# Reading an antibody interface with a TIGR02450 family Trp-rich protein

The target is a TIGR02450 family Trp-rich protein from Pseudomonadota: MDAMTTKPAPVPRLSPRKLRLSKWTAVAPSNKEKHFLVVELVEPVREGGVVEEIVLEAVHSRRRQTMPWRALTDAASWRQGWL

The starting antibody Fv, with heavy (HC) and light (LC) chains each numbered sequentially, is: VH: EVQLVESGGGLVQPGGSLRLSCAASGFTFSESIMNWVRQAPGKGLEWVGEINVLLNRYTTHYAESVKGRFTISRDDSKNSLYLQMNSLKTEDTAVYYCARLRVGPPGGGLSSFYFDPWGQGTTVTVSS VL: DIVMTQTPLSLSVTPGQPASISCKSSQSLLVIFGNIGLNWVLQKPGQSPQRLIYEASNRASGVPDRFSGSGSGTDFTLKISRVEAEDVGVYYCMQDFDYFTFGQGTKLEIK

The predicted pose of the binder on its target:
Amino acid sequence: MDAMTTKPAPVPRLSPRKLRLSKWTAVAPSNKEKHFLVVELVEPVREGGVVEEIVLEAVHSRRRQTMPWRALTDAASWRQGWL
Amino acid sequence: EVQLVESGGGLVQPGGSLRLSCAASGFTFSESIMNWVRQAPGKGLEWVGEINVLLNRYTTHYAESVKGRFTISRDDSKNSLYLQMNSLKTEDTAVYYCARLRVGPPGGGLSSFYFDPWGQGTTVTVSS
Amino acid sequence: DIVMTQTPLSLSVTPGQPASISCKSSQSLLVIFGNIGLNWVLQKPGQSPQRLIYEASNRASGVPDRFSGSGSGTDFTLKISRVEAEDVGVYYCMQDFDYFTFGQGTKLEIK
């Protein structure tokens, strides 16, 4: 008797909510803005929609910018943590 | 000493209302994201909701079990957090804790959240 | 809301023996950057909850190495290699993937 019961491997999920309060370093800083904090998630307008944008704050200047959270996946621009 | 002290618990009938308070000391309350967590008698912990800081417009989020009935607010000038509970049900009977959100450890990736400190709790009993 | 299910709900353990607690989530807690939104906390009698494990397997500062966490996706385990008297209390898994949900808790007692 041979039963094949394998669970699928877990698939990484998109969870922009884990981005809130996360720390980031710009690879090529400008205006002395090297370290950044995700301070907000932009809640979707449509009910049931997904978070597409975040508010990123430069730690030194407190300047905030709204951007697509997927921009943080560009390793040429961003590193995780304050390095 | 970092401290949170809840108050305002008591006995209330189903359908009633109650307002809980949480007094904070020993840290910069106005820069801290604050949470309510409850524990029903003989049961586990249940997150109730969260309120952000002024710079993030005091936005709130709630567990589905309380959404529409409970409202979290804060007064930064009084270092105080509040929970307004309306349309109370017997299943809302619990010890209610306030808790400060912490993020750690730094530098390693996405945020990892935990609560520190917790208050001592205040008891709410909803029964006829 | 993400539902967290713990088993067993209580344990009675002889000092020096191992203990194991299972936690299952209703959704995967694995994040695209490789992070895992699963934590273990302990509430000792008369104390507030304290963090034991974060991101499924990392011990929080000051937590003895007899505590270990494992798992990914939806299935997680906390192990205590040798239970000591100070380990009594209620153990919770907690997801921080989408705000917060706790498991029901597992009460650990000494025989």

All structures and outcomes here are computed rather than measured, so every statement about binding is a prediction.

## 1. HC R57Y

In CDR-H2, HC Arg57 forms a salt bridge with target Glu40. What happens when tyrosine takes its place?

Predicted affinity holds about level, and the start remains the running best. The tyrosine finds no steady partner, which suggests that the bridge contributes little.

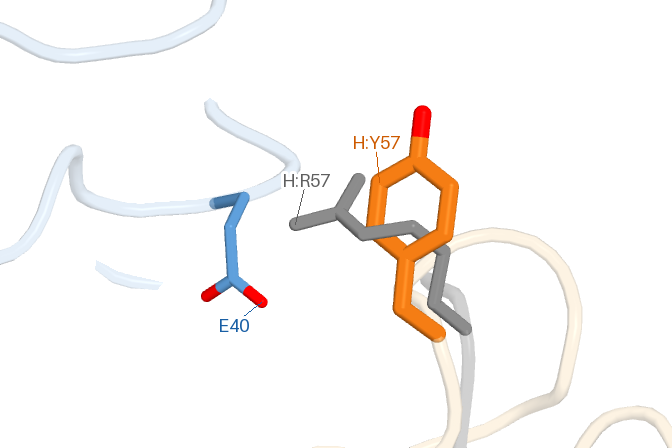
HC R57Y beside target Glu40, with the old side chain gray, the new one orange and target residues blue. Each close-up shows one of several predicted models, with close polar atoms joined by dashes; the description keeps to bonds found in a majority of the models.

## 2. HC G108Y and LC Y99F

HC Gly108 in CDR-H3 grazes target Gln80, while LC Tyr99 in CDR-L3 rests against target Arg17 and Arg20. What comes of adding a ring to one and removing a hydroxyl from the other?

Predicted affinity increases, and both replacements enter the running best. HC Tyr108 makes no steady contact, and LC Phe99 lies against target Arg17. These contacts do not explain the gain, and neither replacement can be credited alone.

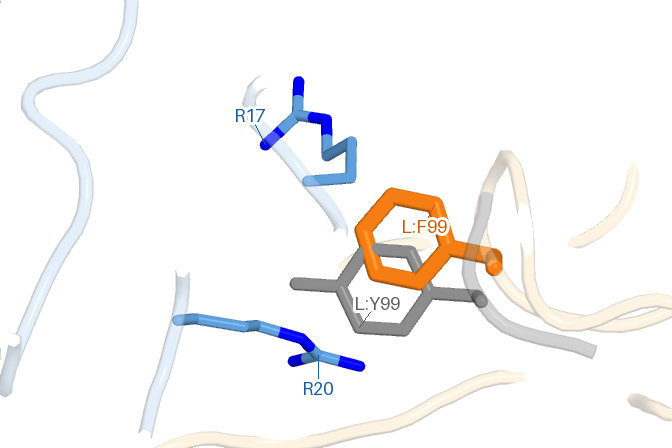
LC Y99F with target Arg17 and Arg20.

## 3. LC V31D

LC Val31 in CDR-L1 leans on target Lys18. How does an aspartate fare here?

It increases predicted affinity and is carried forward. LC Asp31 sits against target Leu14, and several HC contacts rearrange. Its negative charge may suit the nearby target Arg13 and Lys18, although it forms no salt bridge.

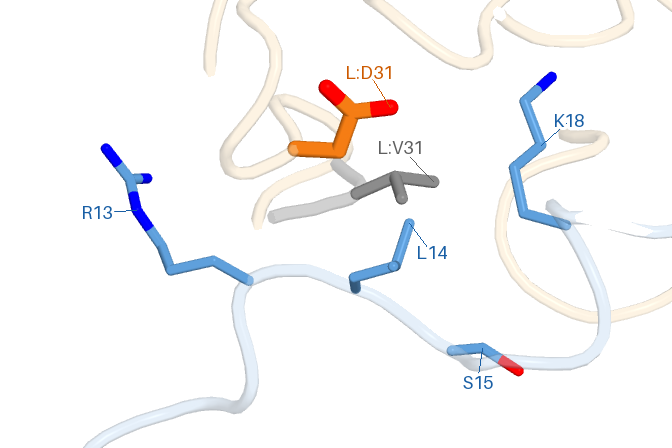
LC V31D with target Arg13, Leu14, Ser15 and Lys18.

## 4. LC F97V

LC Phe97 in CDR-L3 covers target Arg13, Leu14 and Ser15. What if it shrinks to valine?

Predicted affinity decreases, so phenylalanine stays. Valine only brushes target Ser15, Arg17 and Lys18, and is probably too short to fill the space.

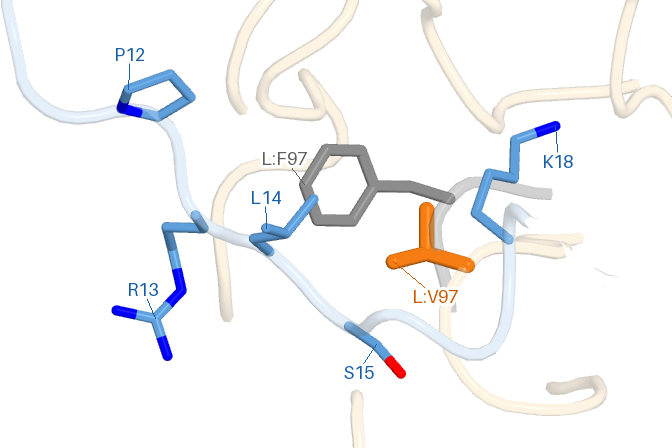
LC F97V with target Pro12 through Ser15 and Lys18.

## 5. HC S111K and LC D31L

The backbone of HC Ser111 in CDR-H3 hydrogen-bonds to target Lys18, and LC Asp31 touches target Leu14. What do lysine and leucine do in their places?

Predicted affinity decreases sharply, and the pair is dropped. The complex cannot be modelled reliably. Adding positive charge and removing negative charge near a basic stretch of the target could both hurt, but the effects cannot be separated.

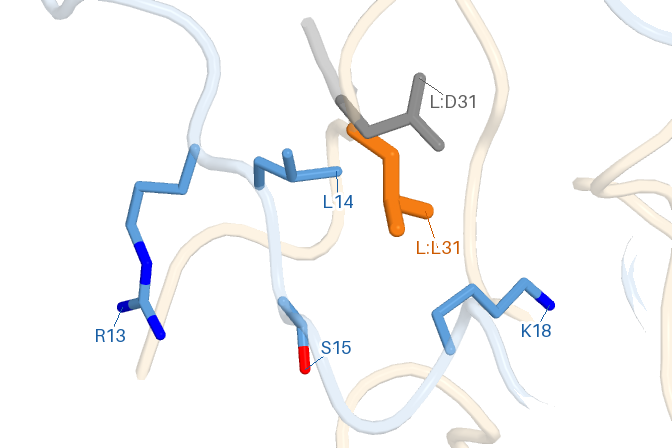
LC D31L with target Arg13, Leu14, Ser15 and Lys18.

## 6. HC L55V and HC L101Y

HC Leu55 in CDR-H2 contacts target Val39 and Arg64, while HC Leu101 in CDR-H3 just reaches target Arg20. What follows when the first shrinks and the second grows?

A large decrease in predicted affinity leaves the running best unchanged. HC Val55 retains only target Val39, and HC Tyr101 skims target Arg17, Lys18 and Arg20. Lost packing, a poorly accommodated ring or both may be responsible.

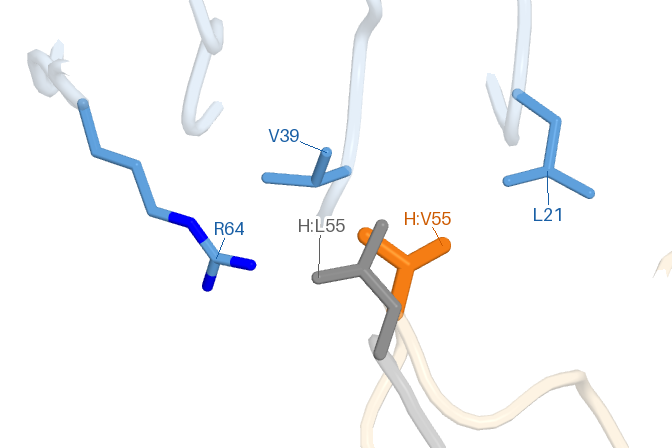
HC L55V with target Leu21, Val39 and Arg64, the old binder laid onto the new pose.

## 7. LC F33E

LC Phe33 in CDR-L1 nestles among target Leu14, Trp24, Leu72, Thr73 and Gln80, its backbone hydrogen-bonding to the last. How does glutamate compare?

Predicted affinity decreases steeply, and phenylalanine is retained. Of those partners, glutamate keeps only Leu14. A charge is probably ill suited to this largely nonpolar patch.

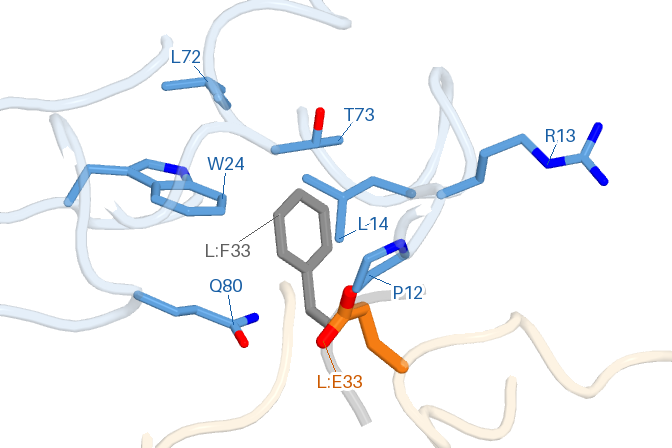
LC F33E with target residues including Leu14, Trp24, Leu72, Thr73 and Gln80.

## 8. LC F97L

Return to LC Phe97, lying along target Arg13, Leu14 and Ser15. What does leucine do here?

Predicted affinity is essentially unchanged, and the running best stands. Leucine settles against target Ser15 and Lys18. Apparently a nonpolar side chain longer than valine can serve without being aromatic.

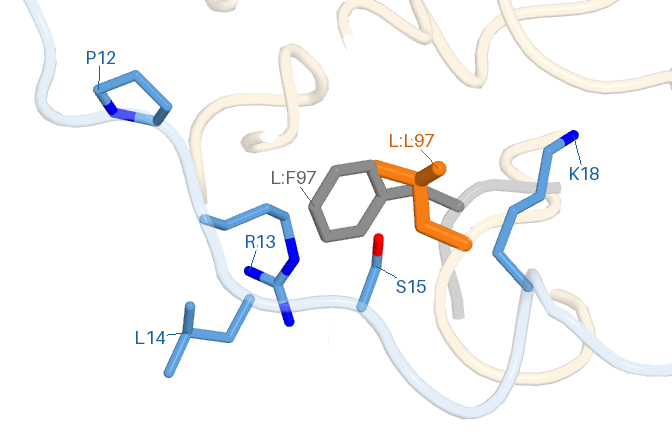
LC F97L with target Pro12 through Ser15 and Lys18.

## 9. LC F33W

What if LC Phe33, amid target Leu14, Trp24, Leu72, Thr73 and Gln80, grows into tryptophan?

Predicted affinity decreases, so the smaller ring stays. Tryptophan contacts target Leu19, Trp24, Trp69, Leu72 and Thr73 and hydrogen-bonds to the target's Leu72 backbone. But it gives up target Leu14 and Gln80, and some HC contacts disappear, hinting that its bulk shifts the overall fit.

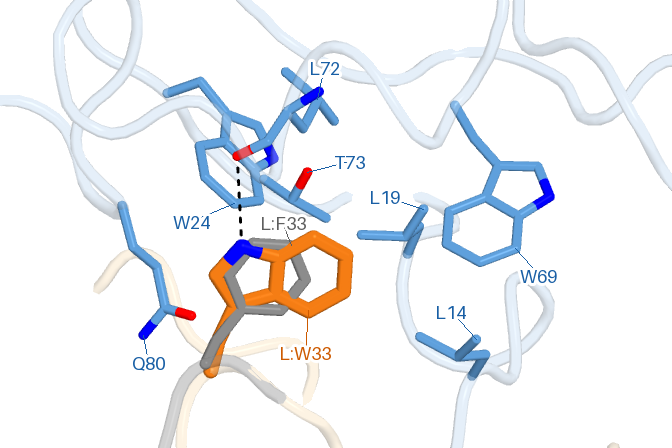
LC F33W with target Leu14, Leu19, Trp24, Trp69, Leu72, Thr73 and Gln80.

## 10. LC D31N

LC Asp31 rests on target Leu14. What happens with asparagine, similar in shape but neutral?

The replacement decreases predicted affinity and is set aside. Asparagine hydrogen-bonds to the backbone of target Ser15 and touches target Lys18. That these contacts do not compensate supports a role for the negative charge.

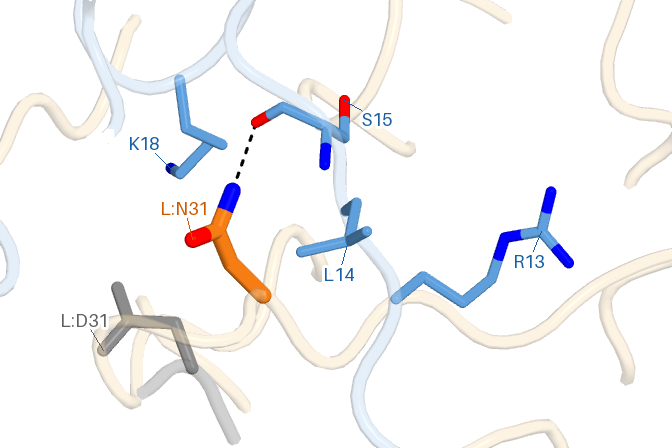
LC D31N with target Arg13, Leu14, Ser15 and Lys18.

## 11. HC F113I and LC N35Y

HC Phe113 in CDR-H3 presses against target Lys18 and Arg20, and LC Asn35 in CDR-L1 hydrogen-bonds to target Gln80. How do isoleucine and tyrosine fare together?

Predicted affinity decreases greatly, and neither is kept. No trustworthy pose emerges. Losing the ring or the amide's hydrogen bond might matter, but this trial cannot say which.

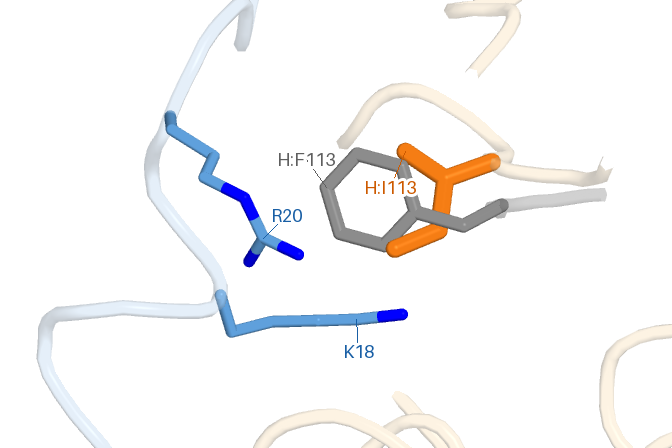
HC F113I with target Lys18 and Arg20, the variant laid onto the earlier design's pose.

## 12. HC Y108F and LC F99Y

HC Tyr108 grazes target Gly81, and LC Phe99 now contacts target Arg17 and Arg20. What if they trade side chains?

The result is a large decrease in predicted affinity, and the running best holds. Both positions keep their partners, so their contacts offer no explanation. LC Phe99 belongs to the favored design here and in trial 2, but HC position 108 changes both times.

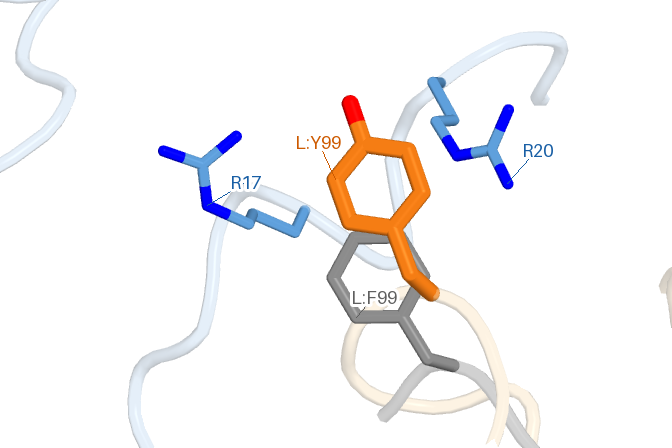
LC F99Y with target Arg17 and Arg20.

## 13. HC S111G

HC Ser111 hydrogen-bonds through its backbone to target Lys18. What does removing its side chain do?

Predicted affinity increases, and glycine joins the running best. It hardly touches target Lys18, but HC Gly107 gains a backbone-to-backbone hydrogen bond with target Trp82. Glycine's flexibility may let CDR-H3 settle more favorably.

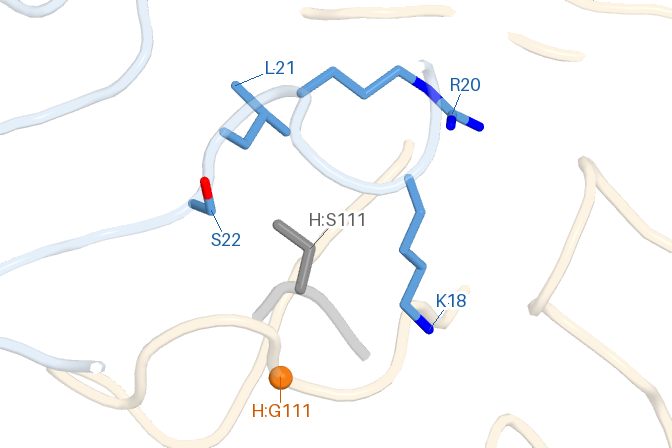
HC S111G with target Lys18, Arg20, Leu21 and Ser22.

## 14. HC L55E

HC Leu55 lies against target Val39 and Arg64. How does glutamate suit these neighbors?

Predicted affinity decreases, and leucine remains. Glutamate forms a salt bridge with target Arg64 but leaves target Val39, whose backbone also loses its hydrogen bond with HC Asn56. The bridge seems worth less than what it displaces.

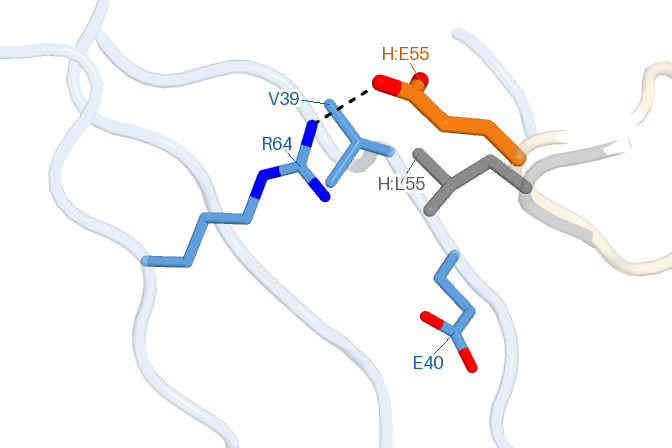
HC L55E with target Val39, Glu40 and Arg64.

## 15. HC T59H and LC D98K

HC Thr59 in CDR-H2 meets target Glu43, and LC Asp98 in CDR-L3 meets target Ser15. What do histidine and lysine bring?

They bring a steep decrease in predicted affinity and are discarded. The binder cannot be placed with confidence. Reversing a charge near target Arg17 is a plausible cause, though the histidine may also contribute.

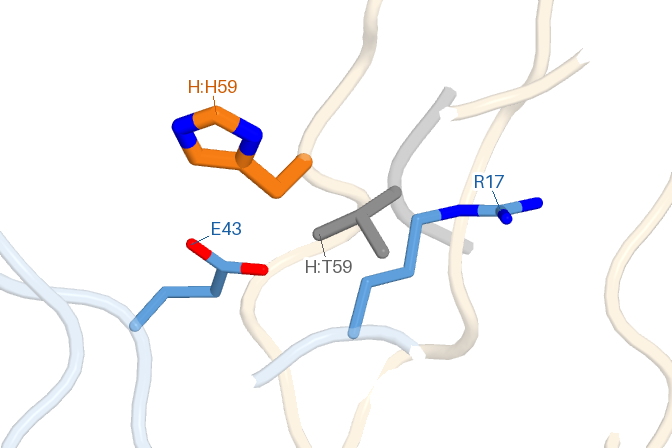
HC T59H with target Arg17 and Glu43.

## 16. LC F100Y

LC Phe100 in CDR-L3 makes only glancing contact with target Arg20. What difference does a hydroxyl make?

Predicted affinity decreases sharply, so phenylalanine stays. Tyrosine hydrogen-bonds to target Arg20, but HC Ile33 loses that arginine, and HC Leu55 and Asn56 each lose a contact. The new bond may come at the expense of the HC's fit.

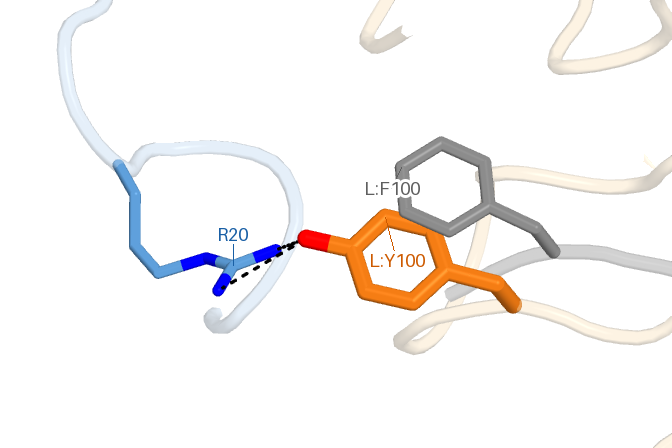
LC F100Y with target Arg20.

## 17. HC R102I

HC Arg102 in CDR-H3 has no steady partner on the target. Does changing it to isoleucine matter?

Predicted affinity decreases, and arginine is kept. Isoleucine also lacks a partner, but two backbone hydrogen bonds vanish: HC Gly107 to target Trp82 and HC Gly109 to target Lys23. The arginine may support the loop's shape.

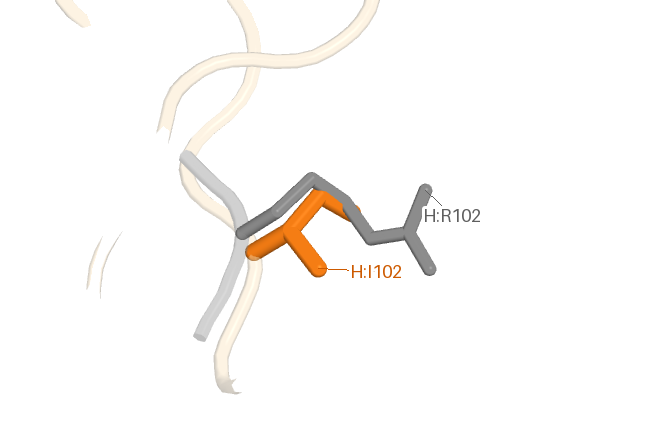
HC R102I, with no target residue close enough to be drawn.

## 18. LC D31P

What happens when LC Asp31, beside target Leu14, becomes proline?

Predicted affinity decreases greatly, and aspartate stays. No reliable bound structure is obtained. Proline removes the charge and constrains the backbone, possibly disturbing the neighboring LC Ile32 and Phe33.

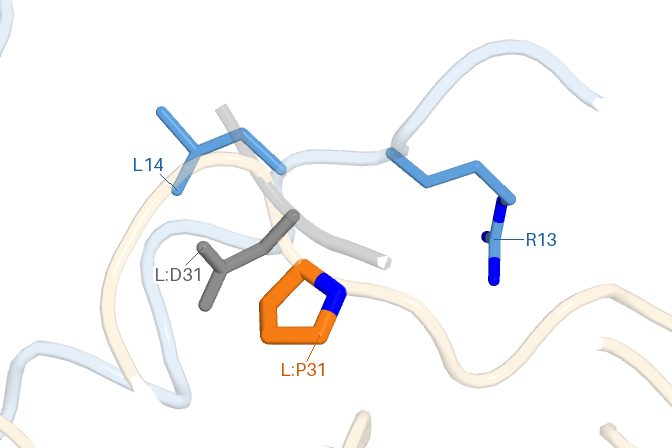
LC D31P with target Arg13 and Leu14.

## What the predictions favor

The overall best carries HC G108Y, HC S111G, LC V31D and LC Y99F, and its predicted affinity is far above that of the start: VH: EVQLVESGGGLVQPGGSLRLSCAASGFTFSESIMNWVRQAPGKGLEWVGEINVLLNRYTTHYAESVKGRFTISRDDSKNSLYLQMNSLKTEDTAVYYCARLRVGPPGYGLGSFYFDPWGQGTTVTVSS VL: DIVMTQTPLSLSVTPGQPASISCKSSQSLLDIFGNIGLNWVLQKPGQSPQRLIYEASNRASGVPDRFSGSGSGTDFTLKISRVEAEDVGVYYCMQDFDFFTFGQGTKLEIK

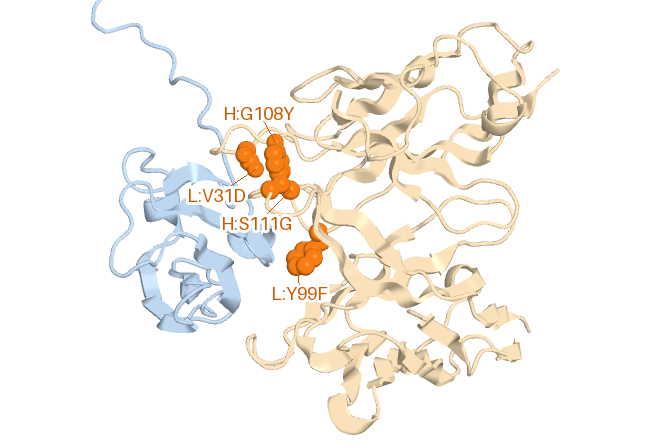
The final complex, with the target pale blue, the binder pale orange and side chains that differ from the start as orange spheres.

On the LC, the predictions favor phenylalanine at 33 for the nonpolar patch around target Trp24, and phenylalanine or leucine at 97. The target's basic stretch appears to suit acidic partners: LC Asp31 lies nearby, LC Asp96 pairs with target Lys18, and HC Glu50 pairs with target Arg20.

On the HC, they favor leucine at 55 against target Val39, and Gly111 and Arg102 in a CDR-H3 that bonds to the target's backbone. HC Tyr108 and Phe113 and LC Asn35 and Phe99 are supported only by paired replacements.

The predictions disfavor glutamate or tryptophan at LC 33, valine at LC 97, loss of the charge at LC 31 and, less certainly, lysines near the basic stretch. They also caution against gaining one polar contact at the cost of surrounding packing, as with HC Glu55 or LC Tyr100.